Target, an acylphosphatase from Halomonas: MGQYCIRATVSGRVQGVGYRHAVRRQALESELTGYASNLANGDVEVVLCGNRERAERVADWLWQGPPPARVTQVELEEMAWCEYTAFTTD

Starting minibinder: PPPLAAASEEGGPGRRRYVLSPEQVEILFRINREMYRVEAELERALGPDPSPADRRARRAVLDGMGAFRRAVLARILAQ

Computed backbone of the complex, before any changes:
């Protein structure tokens, strides 16, 4: 397991469409930890921690999401390593 | 949700924001539609409990599709 974390803020039609659940599935398949959380402004915040290449591939997938989603913006920020035991959704 | 352990480092020059125009959103949407179709085809072909070898093969296909989307996005965002 690597020691890389990236935070993404995803905008568009991304709440109420199963986005966080789909992100969790992607993260688990890539052995990443972190979270996906709805923000009050309608965005979804995603933190992906683990192997750098796998985290970057899931971050790229954030532009897709599940079929009902319509992504219009992604903001990425590399962050200091954070240790999580799982990938959660809020 | 709080992490178990964190080294907090925020902002700075590593922040990148990518915003698509309405036309670019439509291009992305069309690409994503095709990717959903391939994902569904793979799920049907491999079934609910694929072998480790089949899981690796699926991952390779999905990674290739992701690389294609990344290349399209890179060209779009360089405009």
């Amino acid at each position: 397991m690597g020691q890389y974390c990236i935070r993404a803020t995803v905008s568009g039609r991304v709440q109420g469409v199963g986005y966080r659940h789909a992100v969790r599935r992607q993260a688990l398949e890539s052995e990443l930890t972190g979270y996906a959380s709805n923000l009050a402004n309608g965005d979804v915040e995603v933190v992906l921690c683990g192997n750098r290449e796998r985290a970057e591939r899931v971050a790229d997938w954030l532009w897709q999401g599940p079929p009902p989603a319509r992504v219009t913006q992604v903001e990425l920020e590399e962050m200091a390593w954070c240790e999580y035991t799982a990938f959660t959704t809020d | 949700p709080p992490p178990l352990a964190a080294a907090s480092e925020e902002g700075g020059p590593g922040r990148r924001r990518y915003v698509l125009s309405p036309e670019q959103v439509e291009i992305l949407f069309r690409i994503n539609r095709e990717m959903y179709r391939v994902e569904a085809e793979l799920e049907r072909a491999l079934g609910p409990d694929p072998s480790p070898a089949d899981r690796r093969a699926r991952r390779a296909v999905l990674d290739g599709m992701g690389a294609f989307r990344r290349a399209v996005l890179a060209r779009i965002l360089a405009q």

All structures and binding effects described here are computational predictions, which only experiments could confirm.

## Step 1: P1N+L4F+A5D

In the binder's N-terminal loop, L4 made a backbone hydrogen bond with target E83 and lay against T85, while P1 and A5 only grazed the target. The substitutions were predicted to be neutral, and the starting sequence remained the working design. F4 settled on target R7 and E77 to M79, N1 brushed D90, and D5 had no lasting contact. The loop may simply have traded one resting place for another.

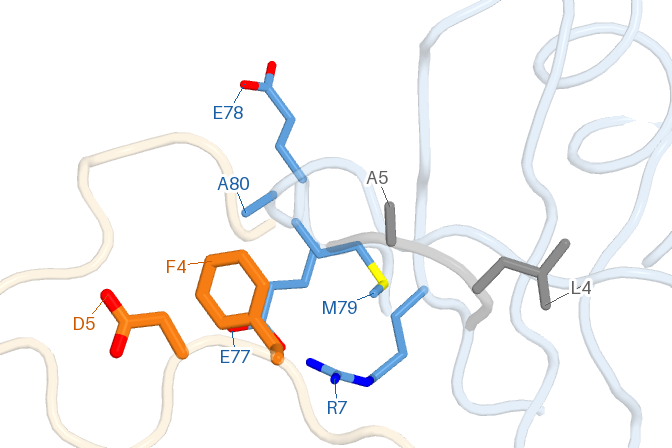
L4F+A5D near target R7 and E77 to A80, with the old binder overlaid on the new pose; old side chains are gray, new ones orange and target residues blue. Here and below, any dashes link polar atoms that lie close in one sampled model; only those that persist from model to model count as bonds in the text.

## Step 2: R16Y+Y36S

Binder R16, in the strand, paired its backbone with target L76. Y36, in the first helix, covered target Q64 to P67 and hydrogen-bonded to that stretch's backbone. Predicted affinity was lower. The variant could not be placed reliably, but serine is probably too short to replace a ring lying over prolines.

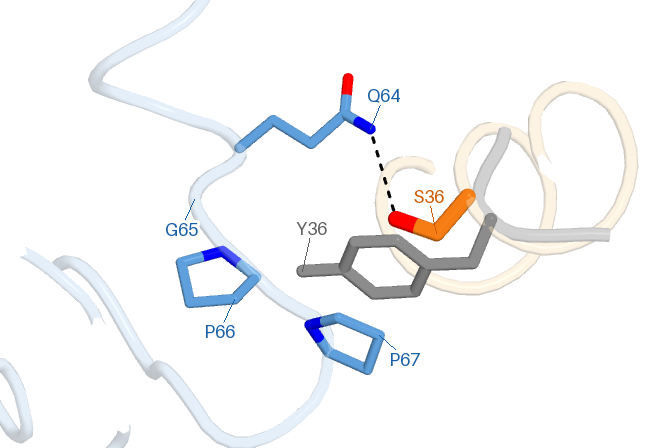
Y36S beside target Q64, G65, P66 and P67.

## Step 3: E26P+E39K+D63R

All three binder acids had polar partners: E26 formed a salt bridge with target R70, E39 a hydrogen bond with Q64, and D63 a salt bridge with R57. This variant was expected to be a much weaker binder. No trustworthy pose emerged. Charge reversal could have turned attraction into repulsion, and proline could have disturbed the first helix.

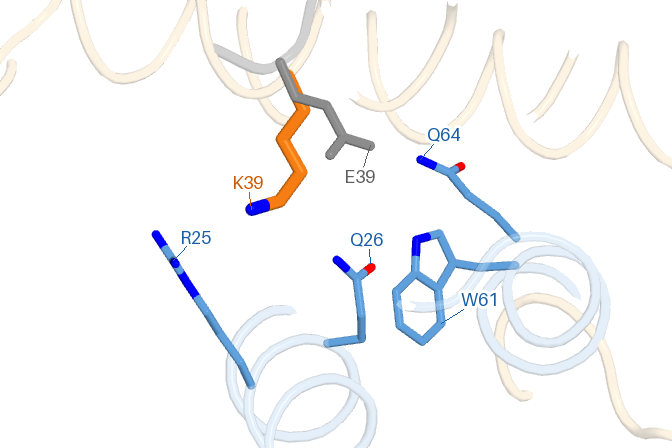
E39K overlaid on the earlier pose, near target R25, Q26, W61 and Q64.

## Step 4: P3L+Y36D

Binder P3 rested on target C82 and Y84, and Y36 on Q64 to P67. The pair was predicted to diminish binding. The binder shifted, L3 found no steady partner, and D36 kept only a hydrogen bond to target Q64. As with serine, a short polar residue at position 36 probably left the target's proline loop uncovered.

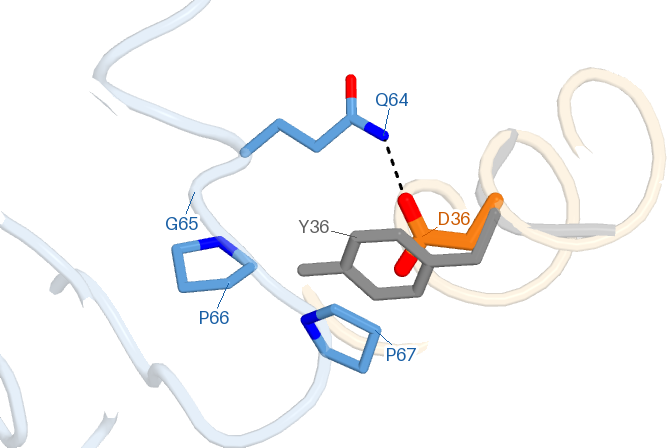
Y36D beside target Q64 to P67.

## Step 5: A7V+R15L

Binder A7 skimmed target A80 and W81, while R15, in the strand, formed salt bridges with E75 and E77. Predicted affinity was about the same, so the working design stood. In a shifted pose, V7 lost touch and L15 lay against both target glutamates. Packing may have made up for the salt bridges, which often contribute little when exposed to water.

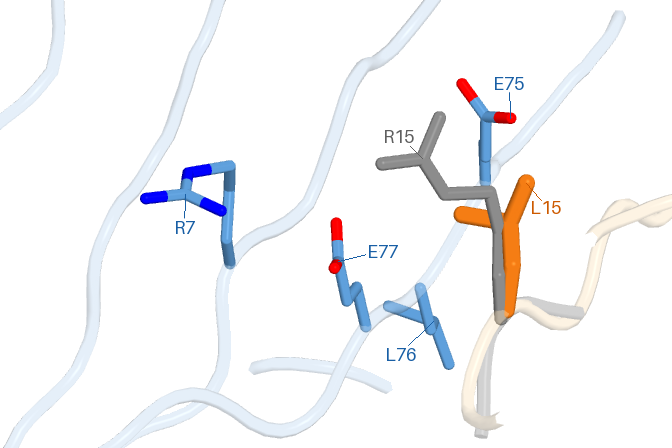
R15L near target R7, E75, L76 and E77.

## Step 6: A6E+R17M

Binder A6 had slight contact with target C82, and R17 lay across Q73 and E75. The substitutions were predicted to be deleterious. E6 had no stable contact, M17 kept the same packing partners, and binder G14 gained a backbone hydrogen bond with target E78. These contacts do not explain the decline, though removing a positive charge and adding a negative one may suit this acidic target strand poorly.

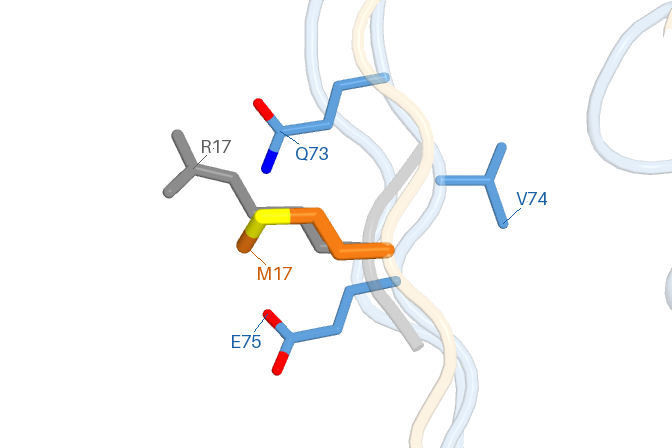
R17M beside target Q73, V74 and E75.

## Step 7: L4F+V25A+R30A

Binder L4 lay at target E83 and T85. In the first helix, V25 pressed on target R70 and T72, while R30 had no regular partner. The variant was expected to be a much stronger binder and became the working design.

F4 rested on target Y84, A25 only grazed T72, and A30 remained out of contact. New packing appeared elsewhere: binder L20 on target T72, F29 on R70, and M35 on Q64. A smaller residue at position 25 may have let its neighbors settle closer, although no substitution was tested alone.

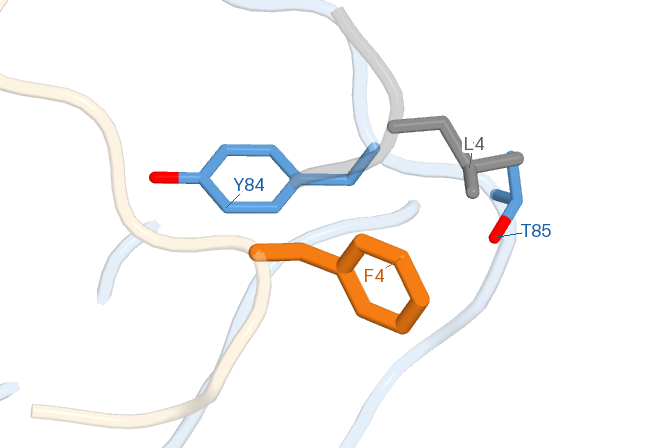
L4F near target Y84 and T85, with the old binder overlaid on the new pose.

## Step 8: E9S+A25I

Binder E9, in the loop, brushed target A80, and A25 sat lightly against T72. Predicted affinity was far lower. S9 made no lasting contact, and I25 packed against target T72 in a shifted pose. Binder L20 lost both its packing and its backbone hydrogen bond there, and R15 stopped packing on E77, although G14 bonded to E78. Isoleucine may have acted as a wedge, gaining a contact at its neighbor's expense.

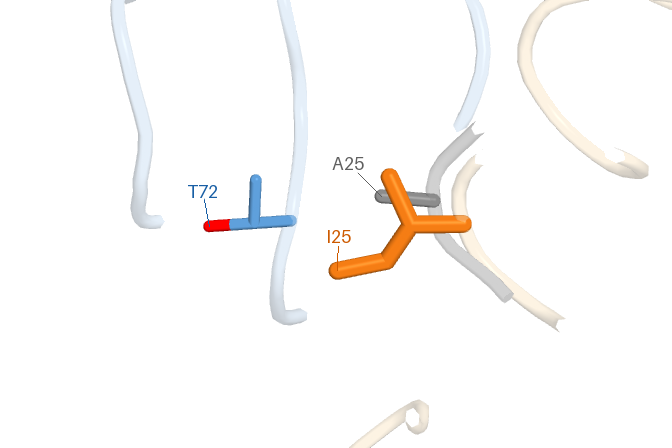
A25I beside target T72.

## Step 9: R17T+R59K+R70Y

Each of these binder arginines formed a salt bridge: R17 with target E75 and, from the second helix, R59 with E29 and R70 with D60. The combination was predicted to diminish binding. The pose moved and those bridges disappeared. T17 and Y70 kept their packing, while K59 stayed near the like charge of target R57. Packing alone apparently could not replace the charge pairing.

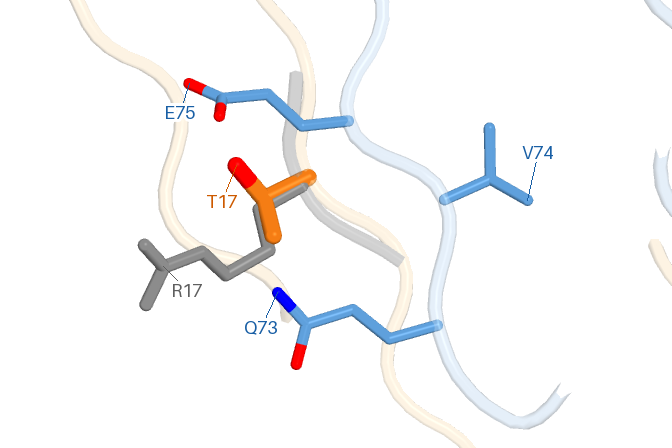
R17T beside target Q73, V74 and E75.

## Step 10: E26D+M35R

Both positions lie in the binder's first helix. In the working design, E26 no longer had a steady partner, and M35 leaned on target Q64. The pair was predicted to boost binding and was carried forward into the working design.

In the shifted pose, D26 formed a salt bridge with target R70, while R35 scarcely reached Q64. Binder G14 and P22 gained backbone hydrogen bonds to target E78 and R70, and F29 packed on A69. In exchange, Y36 lost its bonds to the backbone of target Q64 and P66, and E39 its bond to Q64. The shorter acid may have secured this seating, but its effect cannot be separated from that of M35R.

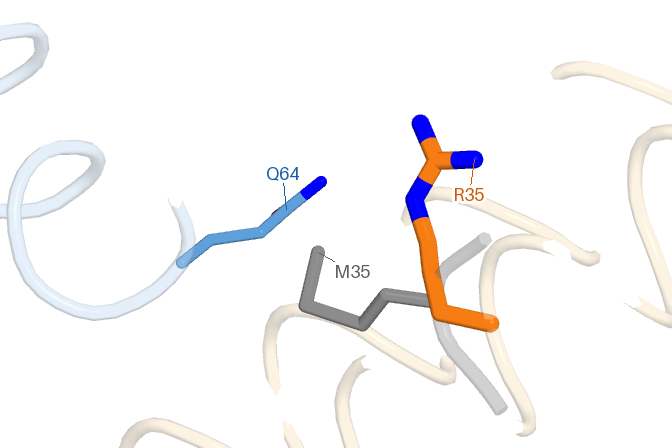
M35R beside target Q64.

## Step 11: Y18R+V19Y

In the middle of the binder's strand, Y18 packed against target W63 and paired its backbone with V74, while V19 rested on Q73. The substitutions were predicted to be strongly deleterious. The complex could not be modelled with confidence. Arginine probably fitted poorly in the nonpolar cluster around the tryptophan, and losing valine may have weakened the strand.

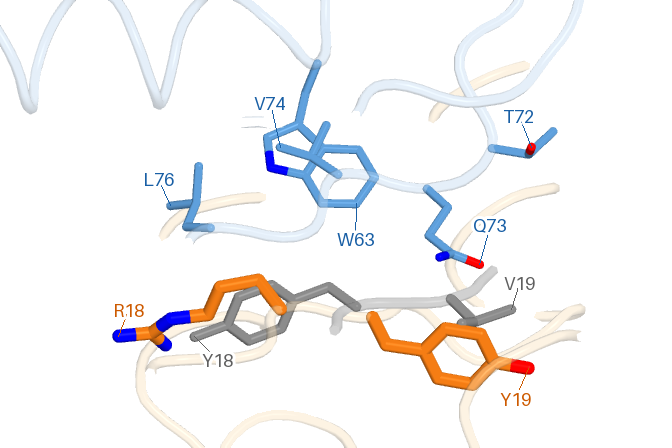
Y18R+V19Y near target W63, T72, Q73, V74 and L76.

## Step 12: F4L+A25Y

Binder F4 now lay against target A59, D60 and L76, and A25 against T72. This variant was expected to be a far weaker binder. It had no dependable pose. Tyrosine plausibly crowded position 25, as isoleucine seemed to, though losing the ring at position 4 may also have mattered.

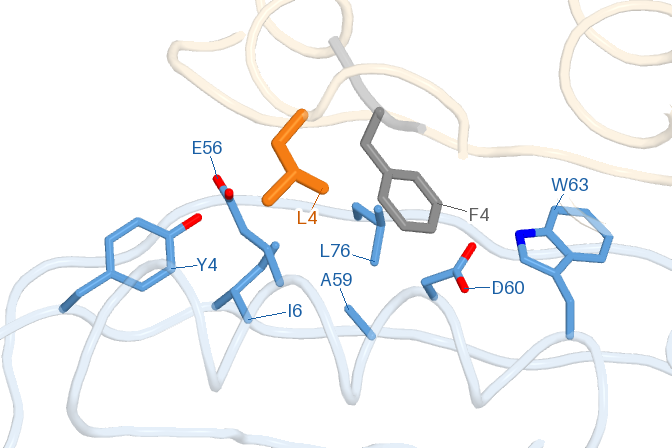
F4L overlaid on the earlier pose, near target A59, D60, W63 and L76.

## Step 13: Y18W+R70H

Binder Y18 lay on target W63, and binder R70 formed a salt bridge with D60. Predicted affinity fell sharply. W18 kept the backbone pairing and also reached target L76, while H70 made only a hydrogen bond to D60. Binder L28 and N32 lost their contacts with W63, and R69 lost its bridge to D60. New contacts, from binder L77 to W63 and from N32 and R69 to Q64, evidently did not compensate. The larger ring may have displaced its neighbors while the charge pairing weakened.

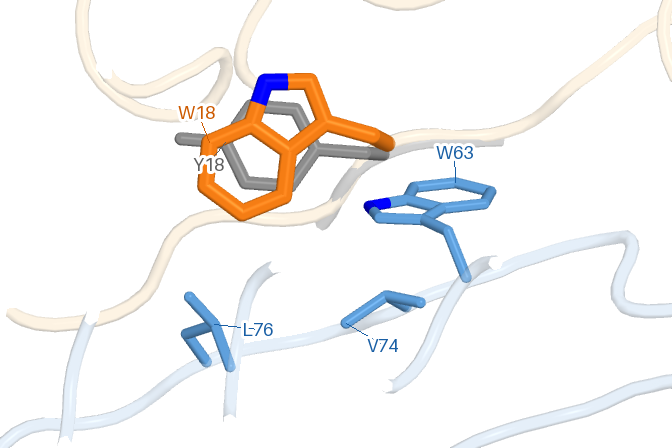
Y18W near target W63, V74 and L76.

## Step 14: A6L+F68Y

Neither binder A6, in the loop, nor F68, in the second helix, touched the target consistently. The pair was predicted to be neutral, and the working design was kept. L6 and Y68 also stayed clear of the interface, which probably explains the tolerance.

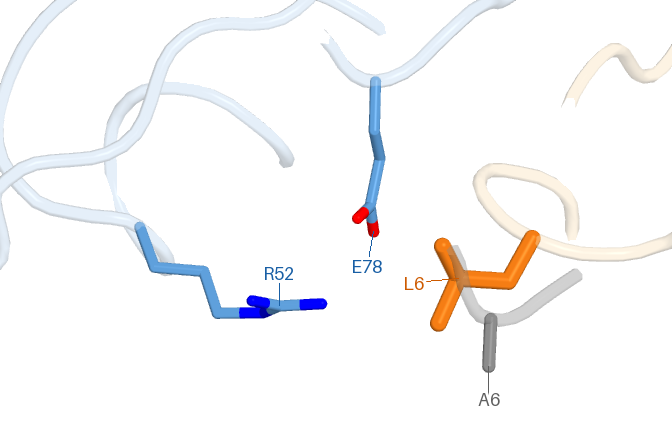
A6L with target R52 and E78.

## Step 15: P13E+A25R

Binder P13, just before the strand, had no steady partner, whereas A25 sat against target T72. The substitutions were predicted to diminish binding greatly. No reliable pose was found. Arginine would bring bulk to a seemingly tight spot and positive charge near target R70, although a contribution from P13E cannot be excluded.

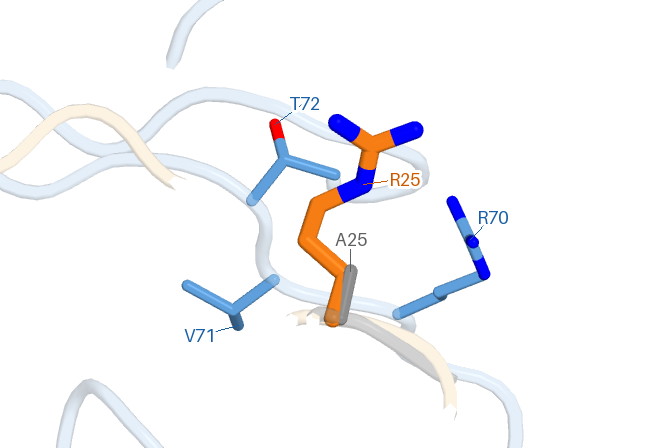
A25R overlaid on the earlier pose, near target R70, V71 and T72.

## Step 16: Y18W+R58L+G64A

Binder Y18 packed on target W63, while R58 and G64, in the second helix, made no lasting contact. Predicted affinity was much lower. L58 and A64 stayed off the target, and W18 again reached L76. Binder L28 and N32 again lost hold of W63, while N32 and R69 rearranged their contacts around W63 and Q64. This repeat of step 13, with binder R70 intact, suggests that tryptophan is too large at position 18.

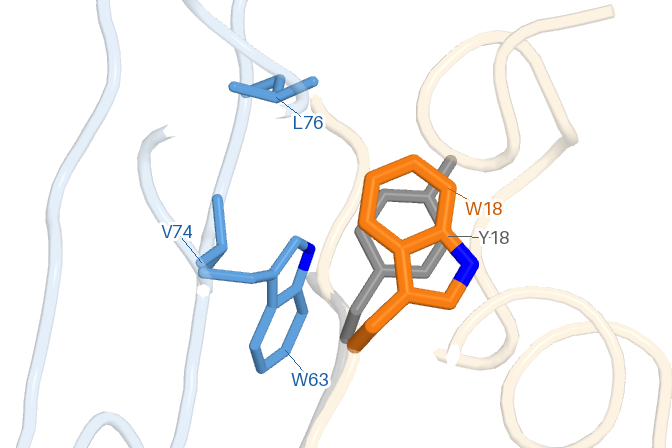
Y18W with target W63, V74 and L76.

## Step 17: G14H+R15H+L20H

Binder G14 and L20 hydrogen-bonded through their backbones to target E78 and T72, at opposite ends of the strand pairing. L20 also packed on W63 and T72, and R15 bridged to E75 and E77. The variant was expected to be a much weaker binder, and its pose was uncertain. Since position 15 had tolerated leucine, the likelier causes were a polar ring beside target W63 or the loss of glycine's flexibility.

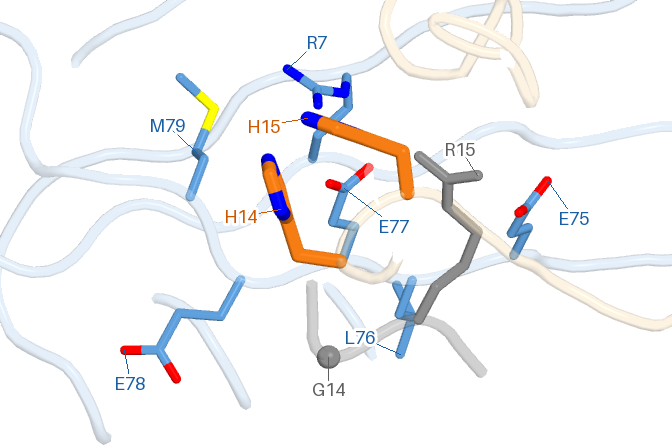
G14H+R15H overlaid on the earlier pose, near target R7 and E75 to M79.

## The resulting design

The best design came from step 10 and carried L4F+V25A+E26D+R30A+M35R. Its interface was modelled with confidence, and its predicted affinity was far higher than at the start.

Final sequence: PPPFAAASEEGGPGRRRYVLSPEQADILFAINRERYRVEAELERALGPDPSPADRRARRAVLDGMGAFRRAVLARILAQ

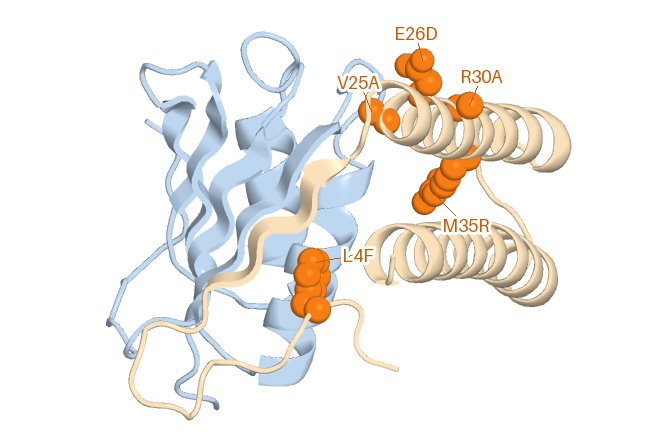
The final complex, with the target pale blue, the binder pale orange and the substituted side chains as orange spheres.

## What the predictions favor

The predictions favor a binder strand that pairs, through the backbones of G14, R16, Y18 and L20, with target E78, L76, V74 and T72. Beside it, binder Y18, L20, L28 and L73 surround target W63, and N32 bonds to its backbone. This cluster appears to need nonpolar surfaces of the right size, with tyrosine preferred to tryptophan or arginine at position 18.

Along the first helix, the preferred pattern is a small residue at 25 against target T72, and aromatic rings at 29 and 36 over A69 and R70 and over Q64 to P67. Complementary charges complete the interface: binder D26 meets target R70, R17 meets E75, and R69 and R70 meet D60. The charge at binder position 15 seems more dispensable, and F4 is a less certain anchor because its partners changed between models.

Because substitutions always came in groups, these preferences are inferences. They argue against bulk at binder position 25, short polar residues at 36, stripping several salt bridges at once, and any added contact that pushes neighbors off target W63 or T72.